# Redesigning a Minibinder for a Streptomyces Fibronectin Type-III Domain, One Mutation at a Time

The target is a fibronectin type-III domain-containing protein from Streptomyces, and the binder is a small designed protein of 92 residues.

Target sequence: MVATEQDTTPSVPTPDGSPVDVTASAGKDVVGLSWNIVPDATGYQVYRWNPDTHAYEKLAATTQTSYADTGAPPATTHHYWVTARYADGTESAPGADYAILTP

Starting binder sequence: HFHNRFHRKYAELILENEELRKFLEEYGAEYDEDSDTYIIDIDPEQNDYLAIGLHLKNGKPKFWAFDKKTKDLKAGSAEEIIEWLRKILKRR

Structure prediction before any mutation:
Amino acid sequence: MVATEQDTTPSVPTPDGSPVDVTASAGKDVVGLSWNIVPDATGYQVYRWNPDTHAYEKLAATTQTSYADTGAPPATTHHYWVTARYADGTESAPGADYAILTP
Amino acid sequence: HFHNRFHRKYAELILENEELRKFLEEYGAEYDEDSDTYIIDIDPEQNDYLAIGLHLKNGKPKFWAFDKKTKDLKAGSAEEIIEWLRKILKRR
């Protein structure tokens, strides 16, 4: 709908919501993430909480609705955000979940 | 009980799905207690395995599978997971 508006931004409506059903699952040496597709998203940004900096930091970008975090340290809880990204460069609010990795 | 509060174990629910149970038996999957997943070892010397697990979100089961070699992950229904895994196994 909005592709015909020249330089009058933002002509694309702000996305309504975050990715839903963000699910973090602990595996052998991985945290597997998945979420539902967000309409009109061009991709997704995955963040992981860093307790040393007290911030969610960018971990990866993907065009798929899943991601495997193979770099998460064991024996701790990992918190994640997933946001949708759009063609105009906007980013949705995050969906969130956590997983507990055992030693 | 405290295990259910902090470290949920979902592997028994995987076996309640008949198609997944038969699939796991067909490929000799072994339960890994530490990760609460089933593992199909393709080549242990190369650390080449597939993992199958379950997560409950808001009471809804979500199955997932992970290919250690490619680091690809698939989540969805049991049928979707089995289809994905069969494609991988045919290529190996």
């Amino acid at each position: 709908m909005v592709a015909t508006e020249q330089d009058t931004t933002p002509s694309v409506p702000t996305p309504d919501g975050s990715p839903v059903d963000v699910t973090a699952s602990a595996g052998k040496d991985v945290v597997g993430l998945s979420w539902n597709i967000v309409p009109d998203a061009t991709g997704y940004q995955v963040y992981r909480w860093n307790p040393d900096t007290h911030a969610y930091e960018k971990l990866a970008a993907t065009t798929q609705t899943s991601y495997a975090d193979t770099g998460a340290p064991p024996a701790t809880t990992h918190h994640y955000w997933v946001t949708a990204r759009y063609a105009d460069g906007t980013e949705s609010a995050p969906g969130a979940d956590y997983a507990i990795l055992t030693p | 009980h405290f295990h259910n509060r902090f470290h949920r174990k979902y592997a028994e629910l995987i076996l309640e799905n008949e198609e997944l149970r038969k699939f796991l038996e067909e490929y000799g999957a072994e339960y890994d207690e530490d990760s609460d997943t089933y593992i199909i070892d393709i080549d242990p010397e190369q650390n080449d395995y597939l993992a199958i697990g379950l997560h409950l979100k808001n009471g809804k089961p979500k199955f997932w599978a992970f290919d250690k070699k490619t680091k690809d992950l698939k989540a969805g229904s049991a049928e979707e997971i089995i289809e994905w895994l069969r494609k991988i196994l045919k290529r190996r």

Everything below, structures and changes in binding alike, is computed; nothing has been measured in a lab.

## Step 1: L73K

L73 sits on strand 5 of the binder. In the starting design, which is the first template, its side chain rests against the target's G32 and A68, and its backbone hydrogen-bonds to the target's S66. L73K swaps a greasy side chain for a long, positively charged one.

With L73K, the binder is predicted to bind the target much less tightly, so the template stays as it is. The model no longer settles on a reliable arrangement of the two proteins, so there are no new contacts to read. A likely reason is that a charged group is poorly suited to a spot lined by small, nonpolar residues.

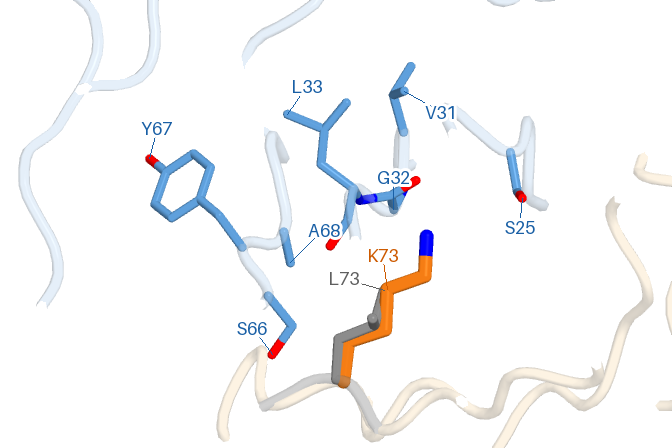
L73K on binder strand 5, laid onto the earlier design's pose, with the old side chain in gray, the new one in orange and target residues including G32, S66 and A68 in blue. Dashes in these pictures mark polar contacts in a single prediction; the description keeps to bonds found in a majority of the models.

## Step 2: F66W

F66 is on strand 4, where its ring lies against the target's V30, A68 and T70. F66W keeps an aromatic side chain but makes it larger.

Basically, F66W pushes predicted binding sharply downward, and the template is kept. Again the model offers no dependable pose, so the fate of the individual contacts is unknown. Tryptophan is still aromatic and largely hydrophobic, so its extra bulk is the likelier problem.

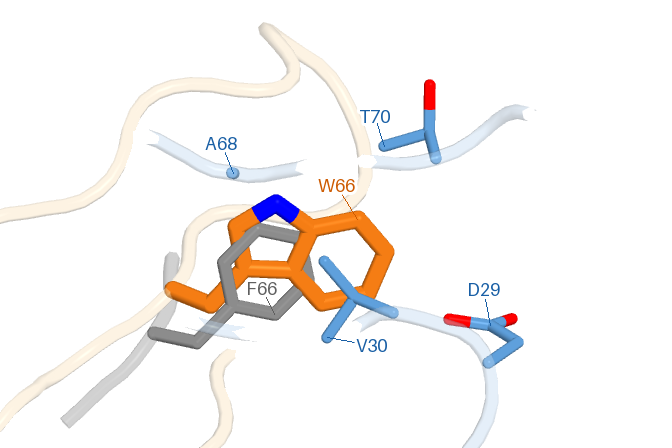
F66W on binder strand 4, with the target's D29, V30, A68 and T70.

## Step 3: F66N

The same position is tried again from the same template. This time F66N replaces the ring that touches V30, A68 and T70 with a small, polar side chain.

Relative to the template, F66N seems to strongly disfavor complex formation with the target, at least in the predictions. The mutation is not carried forward. No trustworthy pose emerges here either. Asparagine brings little hydrophobic surface to V30 and A68, which probably costs the binder much of what phenylalanine supplies.

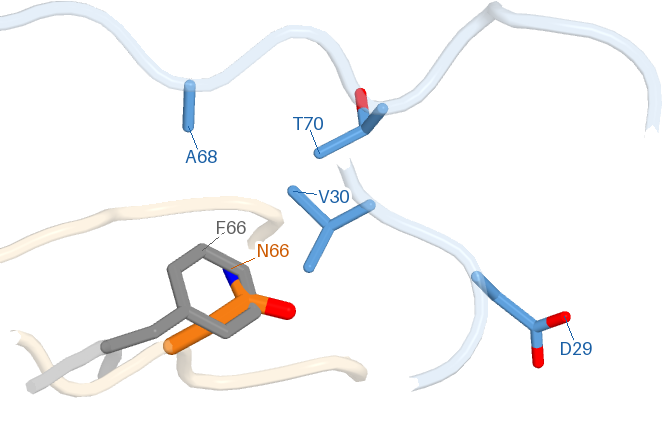
F66N on binder strand 4, with the target's D29, V30, A68 and T70.

## Step 4: L56F

L56 is on strand 3, but it makes no lasting contact with the target. L56F exchanges one hydrophobic side chain for a larger, aromatic one.

It is binding to the target that is assessed for the L56F variant, and the variant is predicted to bind about as strongly as the template. The template is therefore unchanged. F56 makes no lasting contact with the target either, which fits the flat result.

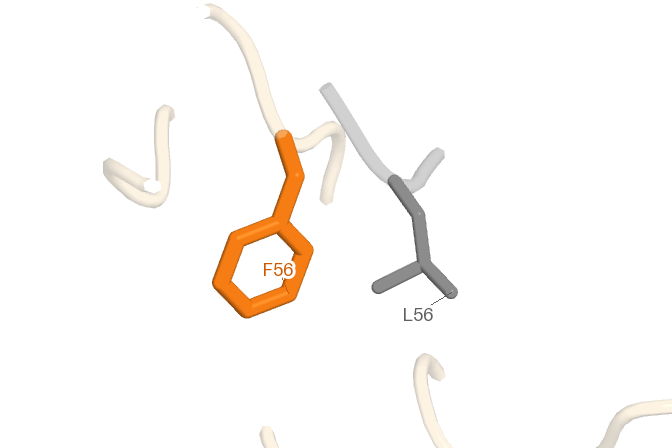
L56F on binder strand 3, where no target residue is close enough to be drawn.

## Step 5: S35T and A75R

Two mutations arrive together. S35, in a loop, lies against the target's G27 and K28. A75, on strand 5, only grazes the target's S34. S35T adds a methyl group to a small polar residue, while A75R puts a long, positively charged side chain where there was almost none.

With S35T and A75R, the binder is predicted to bind the target much less tightly, and neither mutation is kept. The model finds no reliable pose for the pair. A75R is the more drastic change in size and charge, but the two were never separated, so the blame can't be assigned.

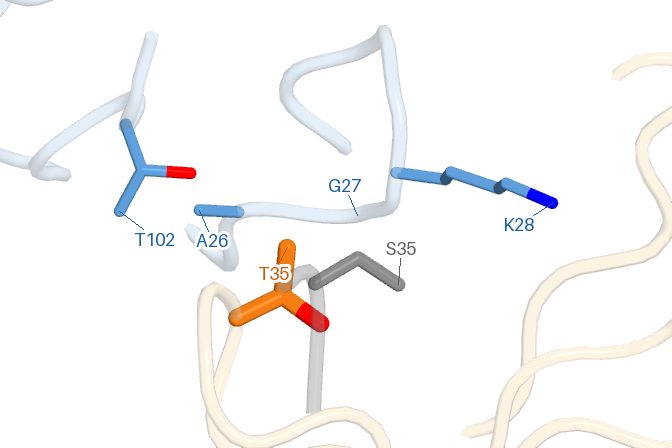
S35T in a binder loop, with the target's A26, G27, K28 and T102.

## Step 6: Y49R

Y49, on strand 3, does two jobs in the template: its side chain lies against the target's K28 and it hydrogen-bonds to the target's D29. Y49R removes the aromatic ring and introduces a positive charge.

Basically, Y49R pushes predicted binding strongly downward, so tyrosine stays. The new pose is too uncertain to show what arginine would touch. Arginine could in principle pair with D29, but it also brings a positive charge toward K28, and that repulsion may be part of the cost.

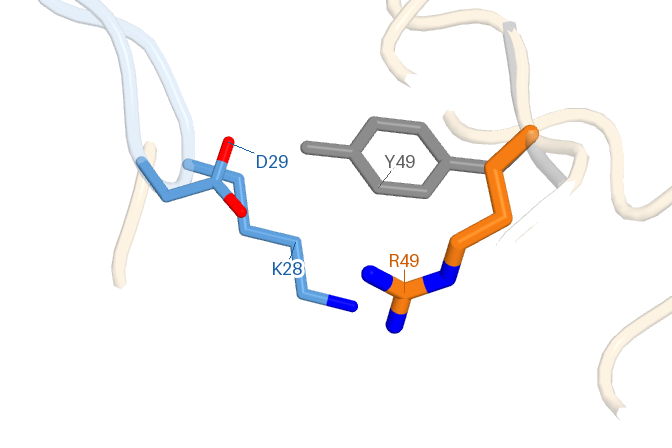
Y49R on binder strand 3, laid onto the earlier design's pose, with the target's K28 and D29.

## Step 7: L73Q

Position 73 returns, with leucine still touching G32 and A68 and its backbone still bonded to S66. L73Q tests a side chain that is polar but uncharged.

Relative to the template, L73Q seems to strongly disfavor complex formation with the target, according to the model. The template keeps its leucine. As with L73K, no dependable pose is found. Since glutamine carries no charge, charge alone can't account for both results; the loss of a hydrophobic side chain is an explanation that covers the two.

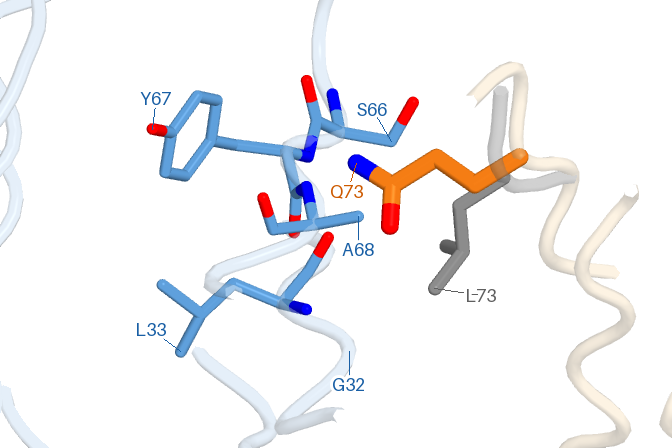
L73Q on binder strand 5, laid onto the earlier design's pose, with the target's G32, L33, S66, Y67 and A68.

## Step 8: N47D

N47 is a loop residue with no lasting contact to the target. N47D keeps nearly the same size and shape but adds a negative charge.

It is binding to the target that is assessed for the N47D variant, and the variant is predicted to bind more strongly than the template. It becomes the new template. The contacts don't explain why: D47 ends up near the target's D29, another negative charge, which would normally be expected to hurt.

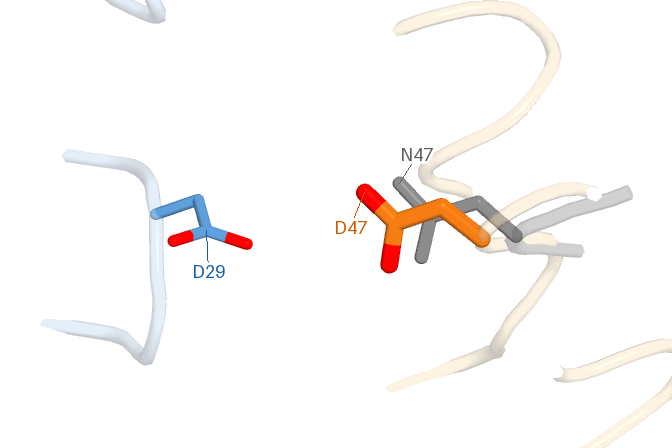
N47D in a binder loop, with the target's D29.

## Step 9: Y10K

Y10 lies on helix 1 and has no lasting contact with the target. Y10K trades a large aromatic side chain for a flexible, positively charged one.

With Y10K, the binder is predicted to bind the target more tightly, and the mutation joins N47D in the template. K10 itself makes no steady contact in this model. Elsewhere, the binder's H55 now hydrogen-bonds to the backbone of the target's A24 and lies against S25, while K57 no longer rests against D21. These are small rearrangements, and they don't clearly account for the gain.

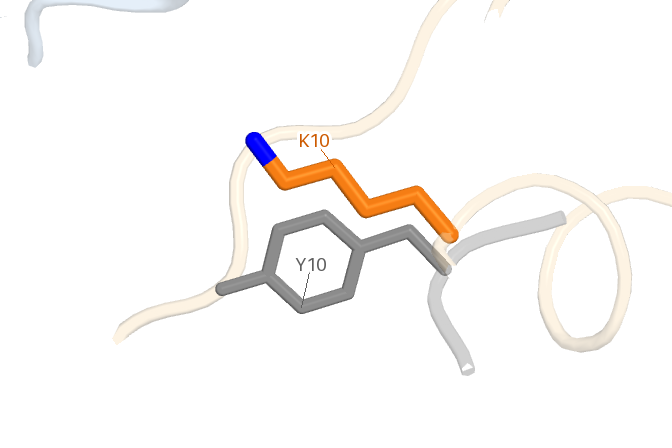
Y10K on binder helix 1, where no target residue is close enough to be drawn.

## Step 10: K71H and A75G

This step pairs two strand 5 mutations. K71 lies along the target's T70, and A75 just brushes S34. K71H replaces a long, charged chain with a ring, and A75G removes a methyl group.

Basically, the pair K71H and A75G pushes predicted binding downward, so the template is kept. H71 still lies against T70 and even adds a hydrogen bond to it, while G75 has only faint contact with S34 and S66. Farther away, the binder's K62 loses its hydrogen bonds to T23 and S34, and H55 trades its bond to the backbone of A24 for one to S34. The loss of K62's bonds may matter, but neither mutation can be singled out.

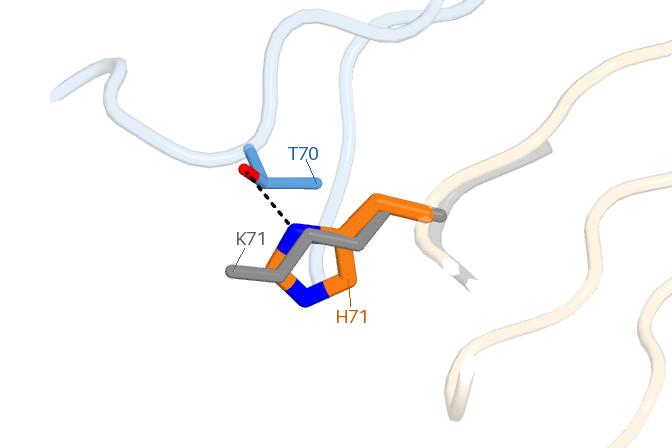
K71H on binder strand 5, with the target's T70.

## Step 11: H55F

H55 is on strand 3. In the template it lies against the target's T23 and S25, and it hydrogen-bonds to S25 and to the backbone of A24. H55F gives up those hydrogen bonds in exchange for a fully hydrophobic ring.

Relative to the template, H55F seems to favor complex formation with the target, and by a large predicted margin. It is carried forward. F55 now touches T23, A24, S25, G32, L33 and S34, a broader patch than histidine covered. K62 loses its bonds to T23 and to the backbone of D21, so the gain comes despite some lost polar contacts. The likely reason is that a nonpolar ring is better matched to a patch that includes A24 and L33.

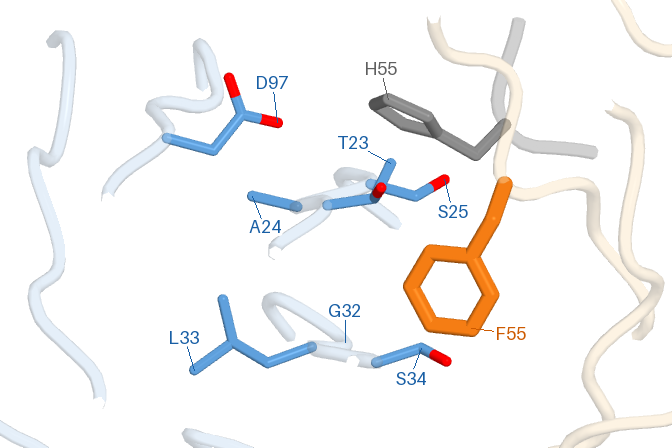
H55F on binder strand 3, with target residues including T23, A24, S25, G32, L33 and S34.

## Step 12: Y31F

Y31, on strand 1, makes no lasting contact with the target. Y31F removes just its hydroxyl group and keeps the ring.

It is binding to the target that is assessed for the Y31F variant, and the variant is predicted to bind less strongly than the template. Tyrosine stays. F31 doesn't touch the target either, and the one change seen at the interface is a gain, with the binder's K68 now lying against D29. The contacts leave this result unexplained.

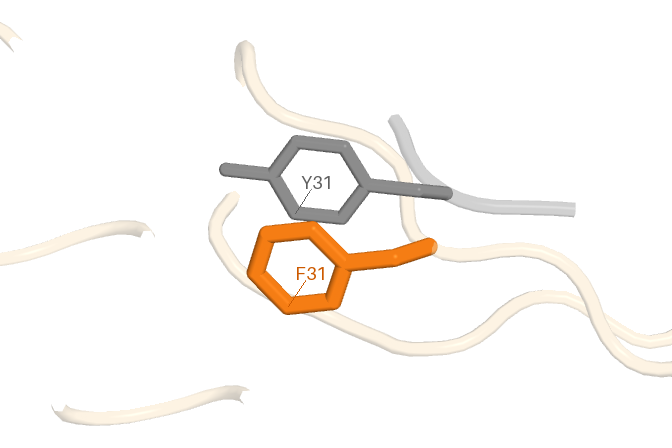
Y31F on binder strand 1, where no target residue is close enough to be drawn.

## Step 13: F66V

Position 66 comes up again, with phenylalanine still against the target's V30, A68 and T70. F66V stays hydrophobic but is smaller and has no ring.

With F66V, the binder is predicted to bind the target much less tightly, and the template keeps its phenylalanine. This time there is a pose to examine. V66 only skims V30 and A68 and no longer reaches T70, and the hydrogen bond from D34's backbone to the target's T102 disappears. Valine is probably too small to fill the space that the ring occupies.

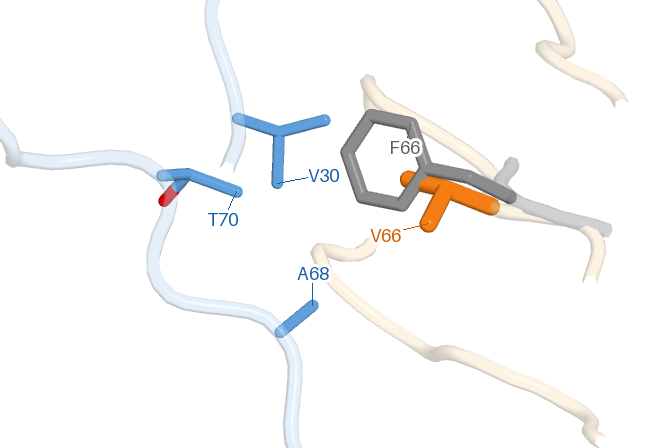
F66V on binder strand 4, with the target's V30, A68 and T70.

## Step 14: E12R

E12 is on helix 1, away from any lasting contact with the target. E12R reverses its charge from negative to positive.

Basically, E12R pushes predicted binding nowhere, and the template is unchanged. R12 makes no steady contact with the target, so even a full charge reversal seems to matter little here.

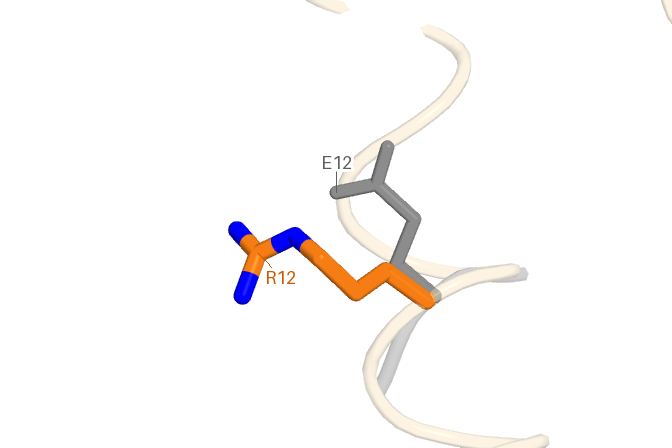
E12R on binder helix 1, where no target residue is close enough to be drawn.

## Step 15: K62P

K62, on strand 4, hydrogen-bonds to the target's S34 in the current template. K62P replaces its long, charged side chain with a compact, rigid one that can't form that bond.

Relative to the template, K62P seems to disfavor complex formation with the target in the model, so lysine is retained. P62 has no steady contact with the target, although the binder's N58 picks up a hydrogen bond to D21. Losing the bond to S34 is a plausible cause, and proline may also disturb the strand.

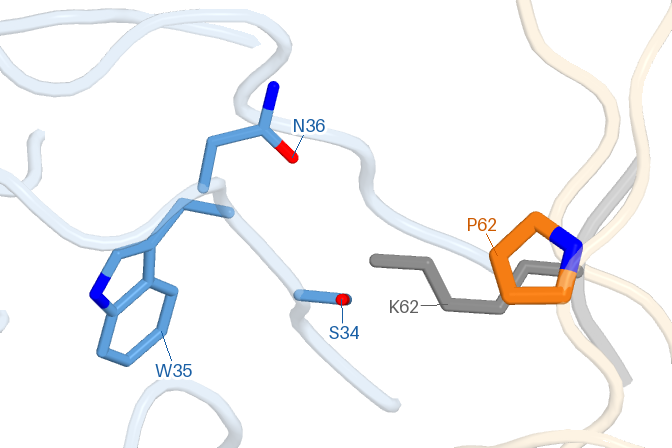
K62P on binder strand 4, with the target's S34, W35 and N36.

## Step 16: I81V

I81 lies on helix 3 and has no lasting contact with the target. I81V trims the side chain slightly and leaves it hydrophobic.

It is binding to the target that is assessed for the I81V variant, and the variant is predicted to bind about as strongly as the template, which stays in place. V81 doesn't contact the target either, so a small trim with little effect is unsurprising.

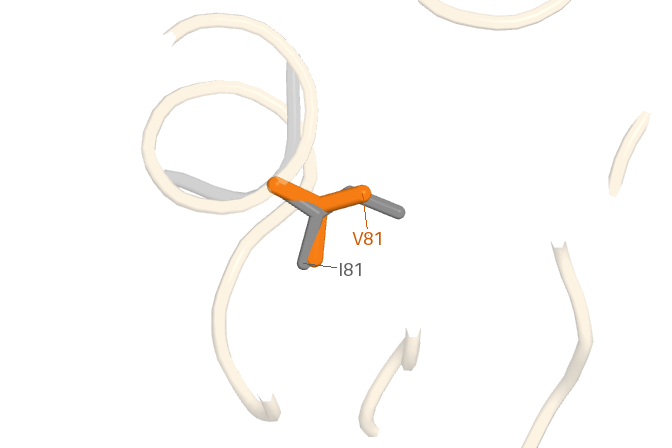
I81V on binder helix 3, where no target residue is close enough to be drawn.

## Step 17: P61A and E79K

Another pair: P61 is on strand 4 and E79 on helix 3, and neither has a lasting contact with the target. P61A swaps a rigid residue for a small, more flexible one, and E79K turns a negative charge into a positive one.

With P61A and E79K, the binder is predicted to bind the target more tightly, and both mutations enter the template. Neither new residue touches the target. Next to position 61, however, the binder's K60 now lies against D21, while D34 loses its backbone hydrogen bond to T102. The contact with D21 may help, but the gain belongs to the pair.

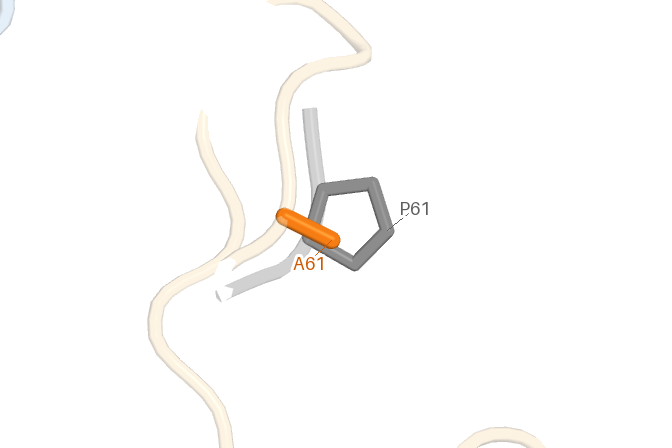
P61A on binder strand 4, where no target residue is close enough to be drawn.

## Step 18: D34E

D34 is a loop residue that, in the current template, only grazes the target's T102. D34E keeps the negative charge and lengthens the side chain.

Basically, D34E pushes predicted binding nowhere, so aspartate remains. E34 does gain contacts: its backbone hydrogen-bonds to T102 and it lies against P103. Those additions apparently contribute little at this edge of the interface, or are offset by something the contacts don't show.

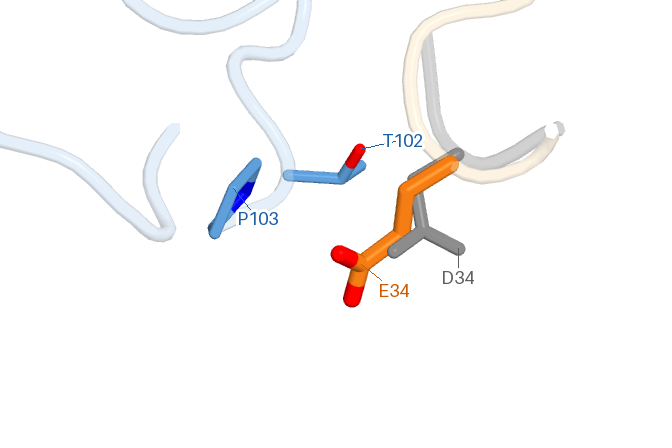
D34E in a binder loop, with the target's T102 and P103.

## Step 19: F55H

Position 55 is revisited. F55 covers the target's T23, A24, S25, G32, L33 and S34, and F55H puts back the histidine of the starting design, now among the other accepted mutations.

Relative to the template, F55H seems to disfavor complex formation with the target, again as a prediction, and phenylalanine stays. H55 hydrogen-bonds to S25, S34 and the backbone of G32, but its contact with A24 is gone. K10 also loses a hydrogen bond to S25, and K57 loses one to the backbone of A96. As with H55F, the comparison suggests that broad hydrophobic contact is worth more here than extra hydrogen bonds.

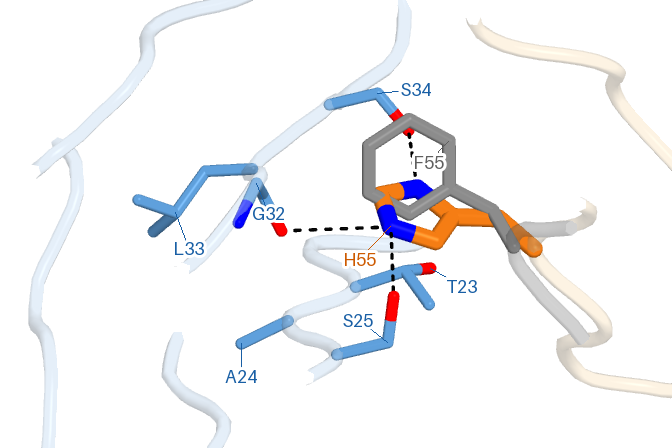
F55H on binder strand 3, with the target's T23, A24, S25, G32, L33 and S34.

## The best design

The best design overall is the template from step 17, which carries N47D, Y10K, H55F, P61A and E79K. It is predicted to bind far better than the starting design, with a confidently modelled interface.

Final binder sequence: HFHNRFHRKKAELILENEELRKFLEEYGAEYDEDSDTYIIDIDPEQDDYLAIGLFLKNGKAKFWAFDKKTKDLKAGSAKEIIEWLRKILKRR

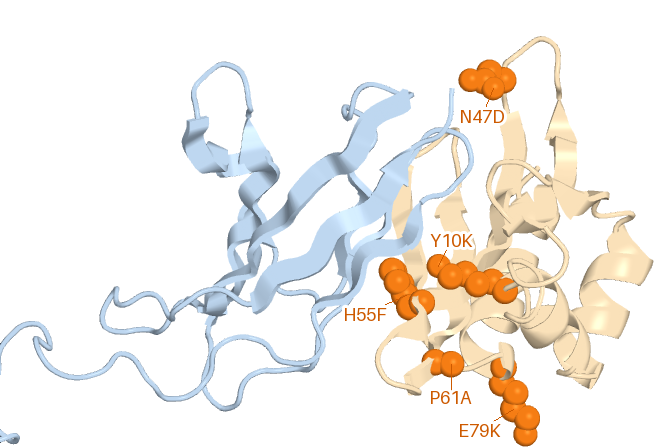
The final complex, with the target in pale blue, the binder in pale orange and the side chains that differ from the start shown as orange spheres.

## What this target wants from a binder

The predictions favor a hydrophobic core with polar and charged contacts around it. Position 66 is the least forgiving: facing V30, A68 and T70, it wants phenylalanine, and larger, smaller and polar replacements all cost a great deal. Position 73, beside A68, wants leucine; avoid polar or charged side chains there. Position 55 favors phenylalanine over histidine, whichever direction the swap is made, because the ring spreads across the patch from T23 to S34.

Around this core, keep tyrosine at 49, where it meets K28 and D29; arginine fares badly. Lysine at 62 is preferred to proline, probably for its bond to S34. The target's acidic residues also have lysine partners in the final model: K60 with D21, K57 with D97 and K68 with D29. Those pairings make chemical sense, but no step mutates them directly.

Some lessons stay tentative. S35T with A75R, and K71H with A75G, weaken predicted binding only as pairs, just as P61A and E79K help as a pair. Lastly, distance from the target is no guarantee of neutrality: L56F, E12R and I81V change little, yet Y10K helps and Y31F hurts, for reasons the contacts don't reveal.